# Side-chain edits in a nanobody against a DUF6950 protein

A tryptophan set in a helix is the most distinctive residue of this site, which otherwise consists largely of loops bearing nonpolar and acidic side chains. The target is a DUF6950 domain-containing protein from Alphaproteobacteria, and the binder is a 118-residue nanobody.

Target: MSELIRRAEATRRTINKYRARPFDWKTRSTCIHMARSHLRNMGHKPPSVPDFRSAVGARRALAKTGFDSLTALLDSLLPRIAPAEMLVGDIAILPGDEGMEGIVISAGGKLIGYNEDAPDGVKPLMALVPLPAAWRA

Starting design: QWQLVESGGGLVQAGGSLRLSCTASGFTVRKYSTGWYRQTAGNEREWVAFILSDGRIFYADSVKGRFTISRDNAKNTVYLQMNSLKPEDTAVYYCATPRGQSASGFSWGQGTPVTVSS

Backbone model:
């Protein structure tokens, strides 16, 4: 089976899981939880997500790992790539708070992720910002 | 209570220069990524230059080599130095900081108009 077909199927599985899951720290439906689920669908063995229930709790959990940012954590798990080289299933960071960037997944020609102001599930996102970093998942 | 106030726009001849300023209150520009955007009538806003909280800088291809973004943490201000201006650079310029994960999480300034005459 083509690698691109396999990547597309894994990505569709992730999107299907999260498209109807509202963003919610307490039900573990955030971009961090989506990203971990996606990495497993792609065949990776990422660490378990700690039991945090808020943005503050997530920053504390990240600090306990010794990483200053989600970018730094993802660098430890996956090969860095240029955003222009993303294939379906690859992941990227959006700009955000120090240590709490947003995480998005490439669905080919579109990026998919949560929008906290309309939090009823993952959605296609407009590229209104540069992508500071991307990884081959 | 987060506010961003742009200044420095105006009318300038092609080939000239302007320096835009974006002064923040309610947050610190050192800890949050900040960018400049521009919008012409009837079009979507486009990002122009961006400085990340960690200091990395990105430019749109249309402005590379002509525009420079910088940050003064002591004044809580981000600048856009615009050199070799072209009529195509005519737009309302906004500064913004993404607070969340998408465009809907931005804090925006009011905009400062720039007109470049031929």
């Amino acid at each position: 089976m083509s690698e691109l077909i396999r990547r597309a199927e894994a990505t569709r599985r992730t999107i299907n899981k999260y498209r109807a899951r509202p963003f919610d720290w307490k039900t573990r439906s955030t971009c961090i939880h989506m990203a971990r689920s996606h990495l497993r669908n792609m065949g990776h063995k990422p660490p378990s997500v700690p039991d945090f229930r808020s943005a503050v709790g997530a920053r504390r959990a990240l600090a306990k790992t010794g990483f200053d940012s989600l970018t730094a954590l993802l660098d430890s798990l996956l090969p860095r790539i240029a955003p222009a080289e993303m294939l379906v299933g690859d992941i990227a960071i959006l700009p955000g708070d120090e240590g709490m960037e947003g995480i998005v997944i490439s669905a080919g020609g579109k990026l998919i992720g949560y929008n906290e102001d309309a939090p009823d599930g993952v959605k296609p996102l407009m590229a209104l910002v540069p992508l500071p970093a991307a990884w081959r998942a | 209570q987060w506010q961003l106030v742009e200044s420095g726009g105006g009318l300038v001849q092609a080939g000239g220069s302007l320096r835009l300023s974006c002064t923040a209150s309610g947050f610190t520009v050192r800890k949050y990524s900040t960018g400049w955007y521009r919008q012409t009538a009837g079009n979507e806003r486009e990002w122009v230059a961006f400085i990340l909280s960690d200091g990395r800088i990105f430019y749109a291809d249309s402005v590379k080599g002509r525009f420079t973004i910088s940050r003064d943490n002591a004044k809580n201000t981000v600048y856009l130095q615009m050199n070799s201006l072209k009529p195509e650079d005519t737009a309302v310029y906004y500064c913004a900081t993404p607070r969340g994960q998408s465009a809907s999480g931005f804090s925006w300034g009011q905009g400062t108009p720039v007109t470049v005459s031929s």

All structures and outcomes are computed predictions of the interface, not measurements. Numbering is sequential along each chain and follows no antibody scheme. Each step is compared with the baseline, the best design so far.

## The binding loops

Step 1 makes S33L in CDR1 and S102Y in CDR3. The starting design has no reliable placement on the target, so its residues have no assignable contacts. If these edits go ahead, the baseline is predicted to remain the better binder. The variant cannot be placed reliably either, leaving the cause open.

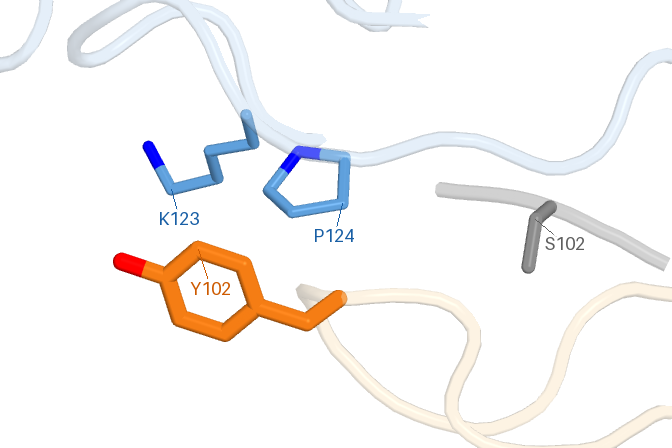
S102Y near target Lys123 and Pro124, with the old binder laid onto the new pose (old side chain gray, new orange, target residues blue). Throughout, dashed lines are the polar contacts of just the one model drawn; the text goes by what most predictions agree on, which may be fewer bonds.

Step 2 puts threonine into CDR1 and CDR2 through K31T and L52T. Modeling suggests that the binder loses affinity. A positive charge and some nonpolar surface are removed, but the pose is too uncertain to connect either to the loss.

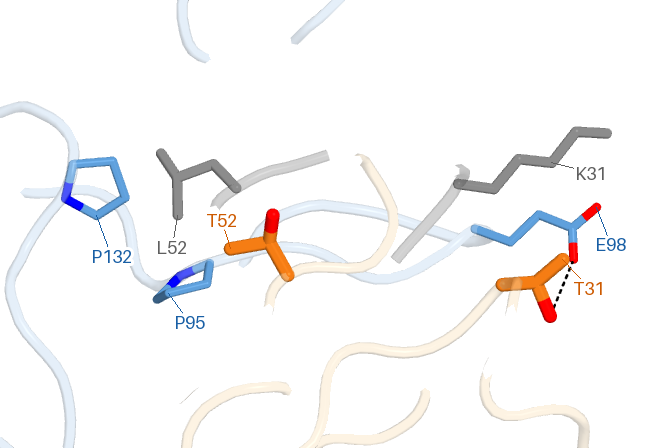
L52T and K31T with target Pro95, Glu98 and Pro132.

Step 3 pairs L52F in CDR2 with F106L in CDR3. Carrying both, the binder is expected to bind about as well as the baseline, and they are set aside. The pose remains unsettled, and the edits could be neutral or could offset each other.

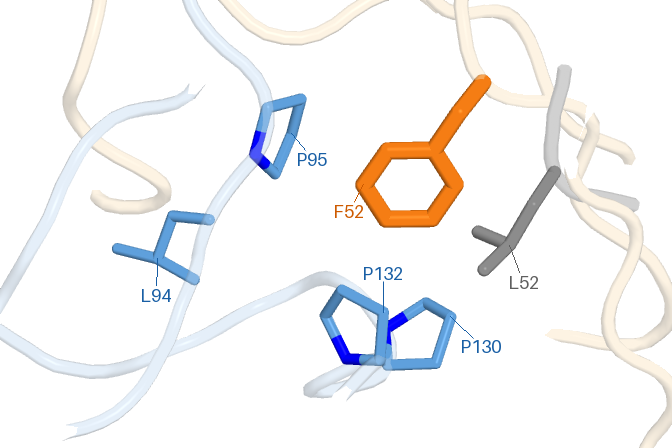
L52F with target Leu94, Pro95, Pro130 and Pro132.

Step 4 removes a CDR1 side chain with S33G and adds a CDR3 hydroxyl with F106Y. The target is predicted to find this binder a looser partner. No dependable contacts are available to explain why.

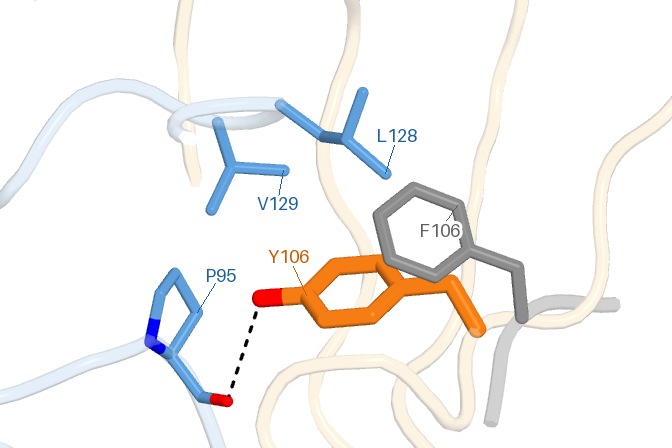
F106Y with target Pro95, Leu128 and Val129.

Step 5, again from the starting design, makes P98V and S102F in CDR3. With these edits, the baseline is predicted to be outperformed, and both are carried forward. A credible pose emerges: binder Phe102 rests against target Phe23, Cys31 and Gly102, while binder Val98 only grazes target Asp97 and Val129. The ring plausibly supplies a nonpolar anchor, although removing proline may also let the loop adopt a more suitable shape.

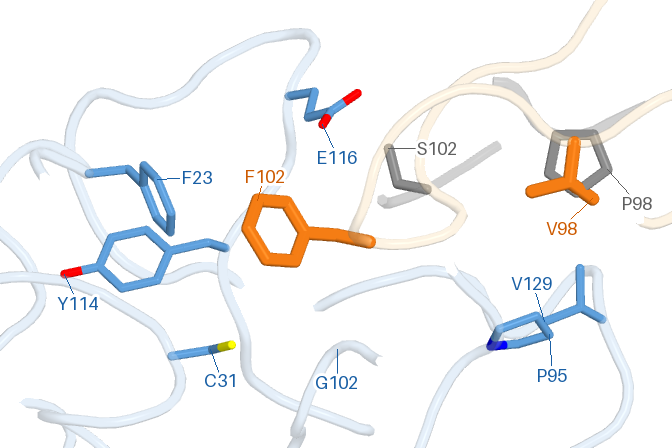
S102F and P98V, with the old binder laid onto the new pose, among target Phe23, Cys31, Pro95, Gly102, Tyr114, Glu116 and Val129.

## Around target Asp97 and the prolines

Step 6 makes Y32K, F58M and G100H, one in each CDR. In the baseline, binder Tyr32 lies against target Asp97, binder Phe58 covers target Pro130 and Pro132, and binder Gly100 shares a backbone hydrogen bond with target Asp97. Modeling suggests a loss of affinity. The pose becomes uncertain, perhaps because aromatic packing is lost or because histidine crowds the loop.

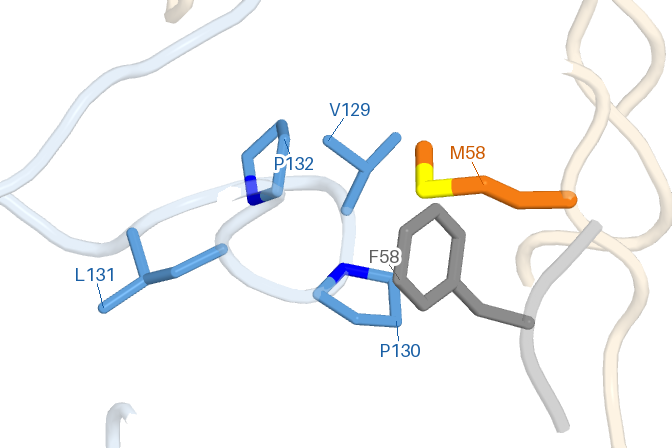
F58M with target Val129, Pro130, Leu131 and Pro132.

Step 7 changes CDR3 through R99N, F102K and F106V. Binder Arg99 only brushes target Asp97, whereas binder Phe102 meets target Phe23, Cys31 and Gly102, and binder Phe106 meets target Leu128 and Val129. The edited binder is expected to bind worse than the baseline. It has no dependable pose. A charge in place of the ring at 102 is a likely liability, though its effect is not isolated.

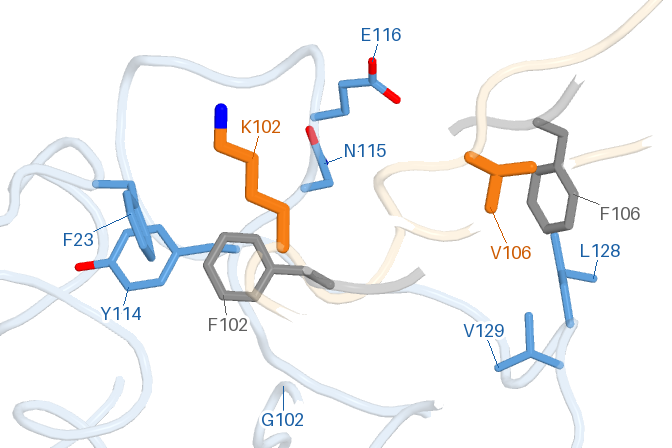
F102K and F106V with target Phe23, Gly102, Tyr114, Asn115, Glu116, Leu128 and Val129.

Step 8 combines L52V with G100H. Binder Leu52 sits against target Pro95 and Pro132, and the glycine bonds to the backbone of target Asp97. With these edits built in, the target is predicted to find the binder a looser partner. Placement is again uncertain. Histidine is shared with step 6, which casts suspicion on it, but the shorter valine may also fall short of the prolines.

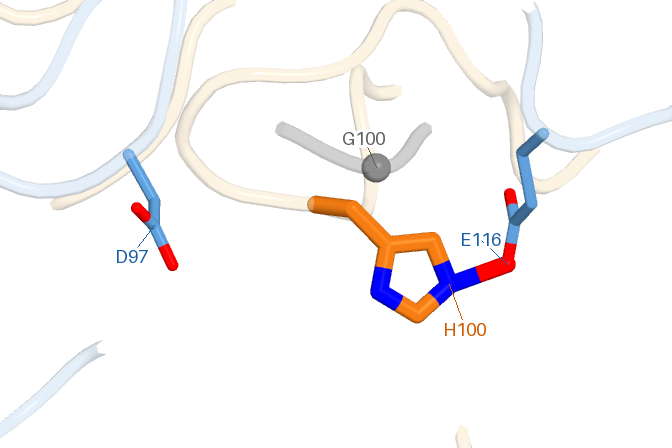
G100H with target Asp97 and Glu116.

## The target's Tyr114 loop and nearby nonpolar surface

Step 9 makes A103R and S104F in CDR3. Binder Ala103 touches target Leu94, while binder Ser104 lies against target Asn115 and hydrogen-bonds to it and to the backbone of target Glu116. With these edits, the baseline is predicted to be far outperformed, and the variant replaces it.

Binder Arg103 lies along target Phe23, Tyr114 and Glu116. Binder Phe104 nestles against target Leu94, Leu125 and Val129, and its backbone bonds to those of target Tyr114 and Glu116. Elsewhere, binder Ser33 and Val98 take over from Leu52 at target Pro95, and binder Arg56 bonds to the backbone of target Pro132. Binder Phe102 loses target Cys31, and binder Phe106 loses target Leu128. The gain probably reflects nonpolar burial combined with backbone pairing, though neither edit can be credited alone.

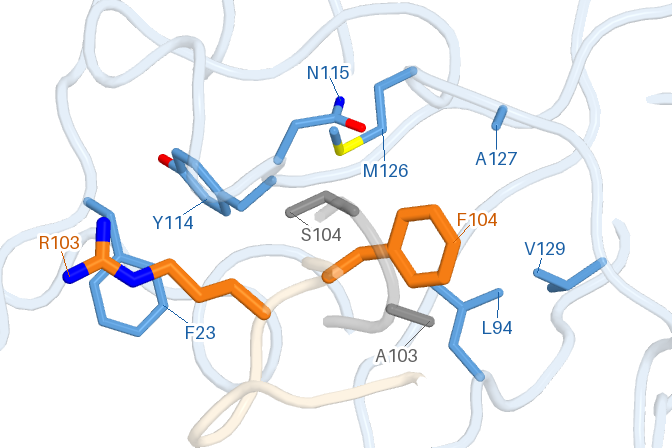
S104F and A103R with target Phe23, Leu94, Tyr114, Asn115, Met126, Ala127 and Val129.

Step 10 makes R56M in CDR2 with R103V and F104E in CDR3. The outgoing residues engage, respectively, target Pro132, the target's Phe23 and Tyr114 loop, and the patch around target Leu94. Modeling suggests a large loss of affinity. No reliable pose survives. Glutamate would be costly to bury among leucines and valine, and losing both arginines may further disfavor an acidic site.

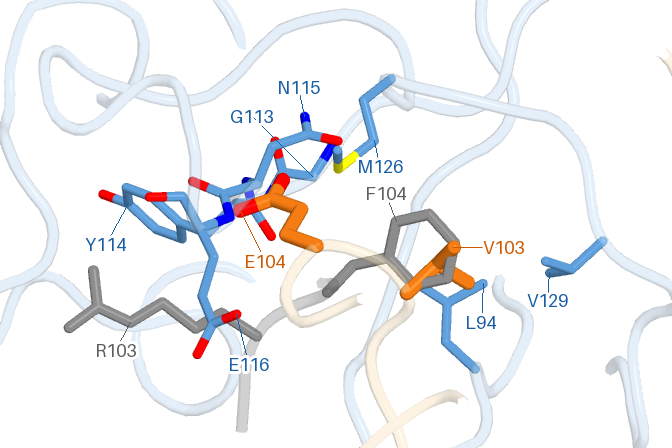
F104E and R103V, with the variant laid onto the earlier pose, among target Leu94, Gly113, Tyr114, Asn115, Glu116, Met126 and Val129.

Step 11 makes S33A, L52F and F106L. Binder Ser33 contacts target Pro95, binder Leu52 contacts target Pro132, and binder Phe106 contacts target Ala127 and Val129. Carrying these edits, the binder is expected to bind better and becomes the baseline.

Binder Phe52 spans target Pro95, Pro130 and Pro132, consistent with the favorable stacking of aromatic rings on proline. Binder Ala33 keeps target Pro95, while binder Leu106 keeps only target Ala127. Binder Arg103 adds contact with target Asn115 and a salt bridge to target Glu116, which also bonds to the backbone of binder Gln101. L52F and F106L together make little difference in step 3, so the benefit may depend on S33A or on the remodeled CDR3.

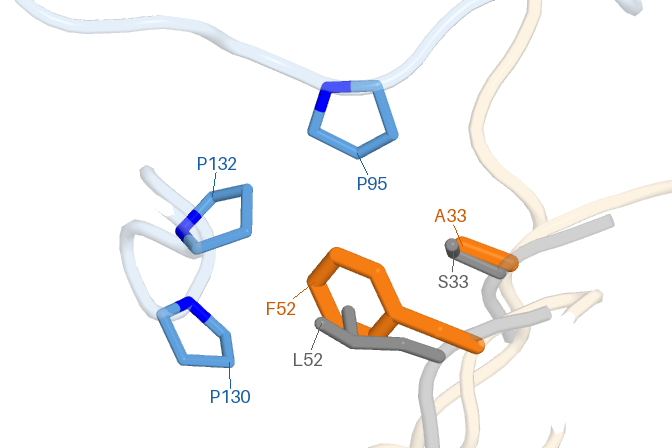
L52F and S33A with target Pro95, Pro130 and Pro132.

## CDR3 between the target's helices and acidic loops

Step 12 makes G100K and F102I. Binder Gly100 hydrogen-bonds through its backbone to target Asp97. Binder Phe102 sits among target Phe23, Trp25, Ile32, Ala55, Ala58, Leu70 and Met100, pairing backbones with the last. If these edits go ahead, the baseline is predicted to be the better binder by far.

Binder Lys100 touches target Asp97 without the hydrogen bonds. Binder Ile102 picks up target Cys31 but loses target Ala55, Ala58, Leu70 and the backbone pairing, suggesting that it fills the pocket less fully. Binder Tyr32 and Gln101 also lose packing, and the salt bridge from binder Arg99 to target Asp117 disappears.

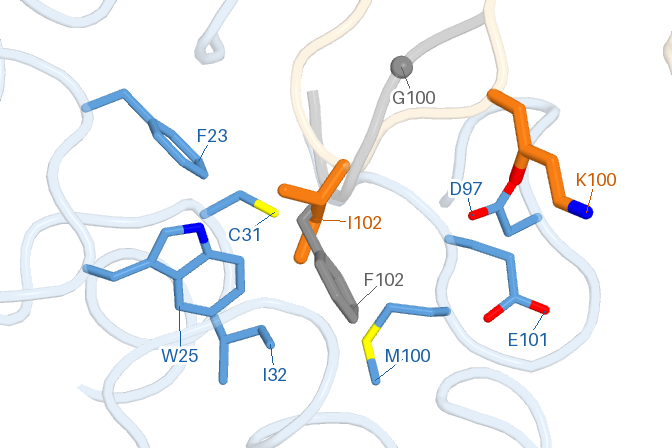
F102I and G100K with target Phe23, Trp25, Cys31, Ile32, Asp97, Met100 and Glu101.

Step 13 makes G100N, R103F and F104L, replacing the glycine bonded to target Asp97, the arginine paired with target Glu116 and the ring on the target's Leu94 patch. Modeling suggests that affinity falls sharply.

Binder Asn100 touches target Gly96 and hydrogen-bonds to target Asp97, but the backbone pairing is gone. Binder Phe103 keeps much of the packing without the salt bridge, and binder Leu104 keeps its backbone bonds but misses target Leu94. Binder Tyr32, Phe50 and Arg99 lose contacts too. These losses probably add up.

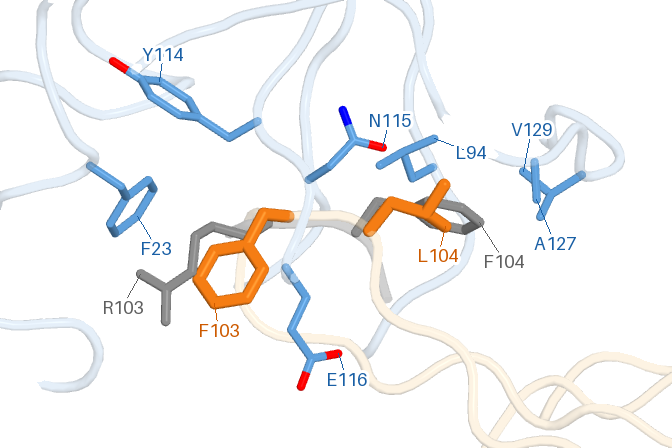
F104L and R103F with target Phe23, Leu94, Tyr114, Asn115, Glu116, Ala127 and Val129.

Step 14 makes R56Y, G100E and F102Y. Binder Arg56 now only skims target Pro132, while the glycine bonds to target Asp97 and the phenylalanine fills the target's Trp25 pocket. Carrying these edits, the binder is expected to bind far worse. Its pose is uncertain. Glutamate may be repelled by the acidic loop, and the tyrosine hydroxyl may suit a nonpolar pocket poorly.

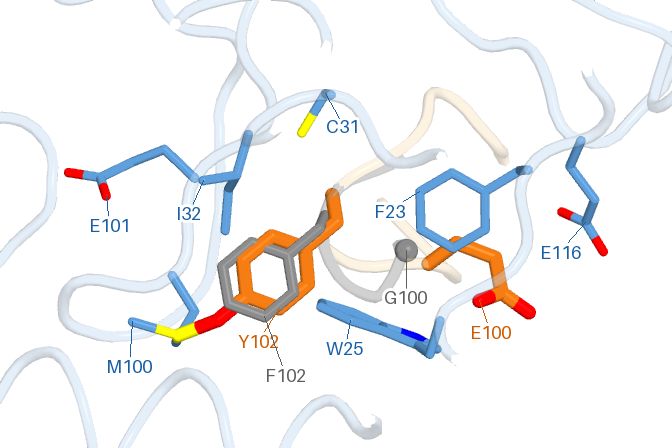
F102Y and G100E with target Phe23, Trp25, Cys31, Ile32, Met100, Glu101 and Glu116.

Step 15 makes G100H and R103S, changing the residues that bond to target Asp97 and form the salt bridge with target Glu116. The target is predicted to find this binder a much looser partner. Binder His100 leaves target Asp97 for target Pro95, Gly96, Glu101 and Glu116. Binder Ser103 bonds to the backbone of target Tyr114 but forms no salt bridge, and binder Phe102 loses target Phe23. The new contacts apparently fail to compensate for those displaced.

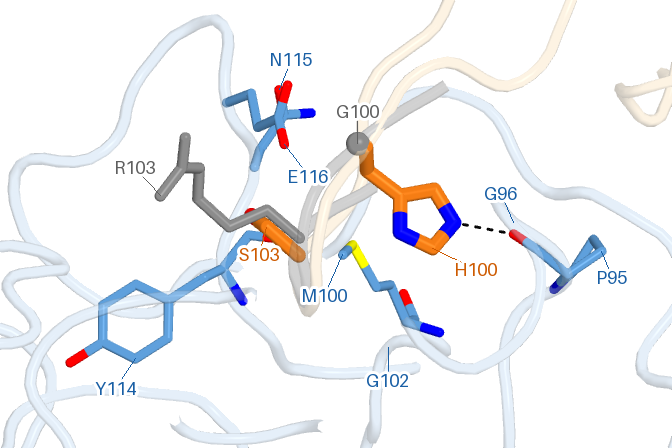
G100H and R103S with target Pro95, Gly96, Met100, Gly102, Tyr114, Asn115 and Glu116.

## The whole interface

The best design comes from step 11 and carries S33A, L52F, P98V, S102F, A103R, S104F and F106L. It has a confidently modeled interface and is predicted to bind far better than the start.

Final design: QWQLVESGGGLVQAGGSLRLSCTASGFTVRKYATGWYRQTAGNEREWVAFIFSDGRIFYADSVKGRFTISRDNAKNTVYLQMNSLKPEDTAVYYCATVRGQFRFGLSWGQGTPVTVSS

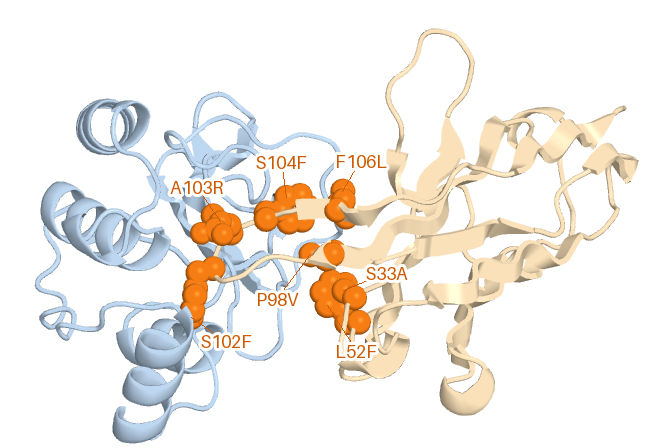
The final complex, with the target pale blue, the binder pale orange and side chains that differ from the start as orange spheres.

The predictions favor an interface led by CDR3: phenylalanine at 102 for the target's Trp25 pocket, arginine at 103 for target Glu116, and phenylalanine at 104 for target Leu94, Leu125 and Val129. Binder Gly100 pairs backbones with target Asp97, and binder Arg99 complements target Asp117. Around this core, the target's prolines suit aromatic rings at binder positions 50, 52 and 58 and small nonpolar residues at 33 and 98.

The predictions disfavor designs that replace binder Gly100 or Arg103, shorten the side chain at 52, or trade the phenylalanines at 102 and 104 for charged, hydroxylated or aliphatic side chains. Because every step combines edits, each single-position preference remains an inference.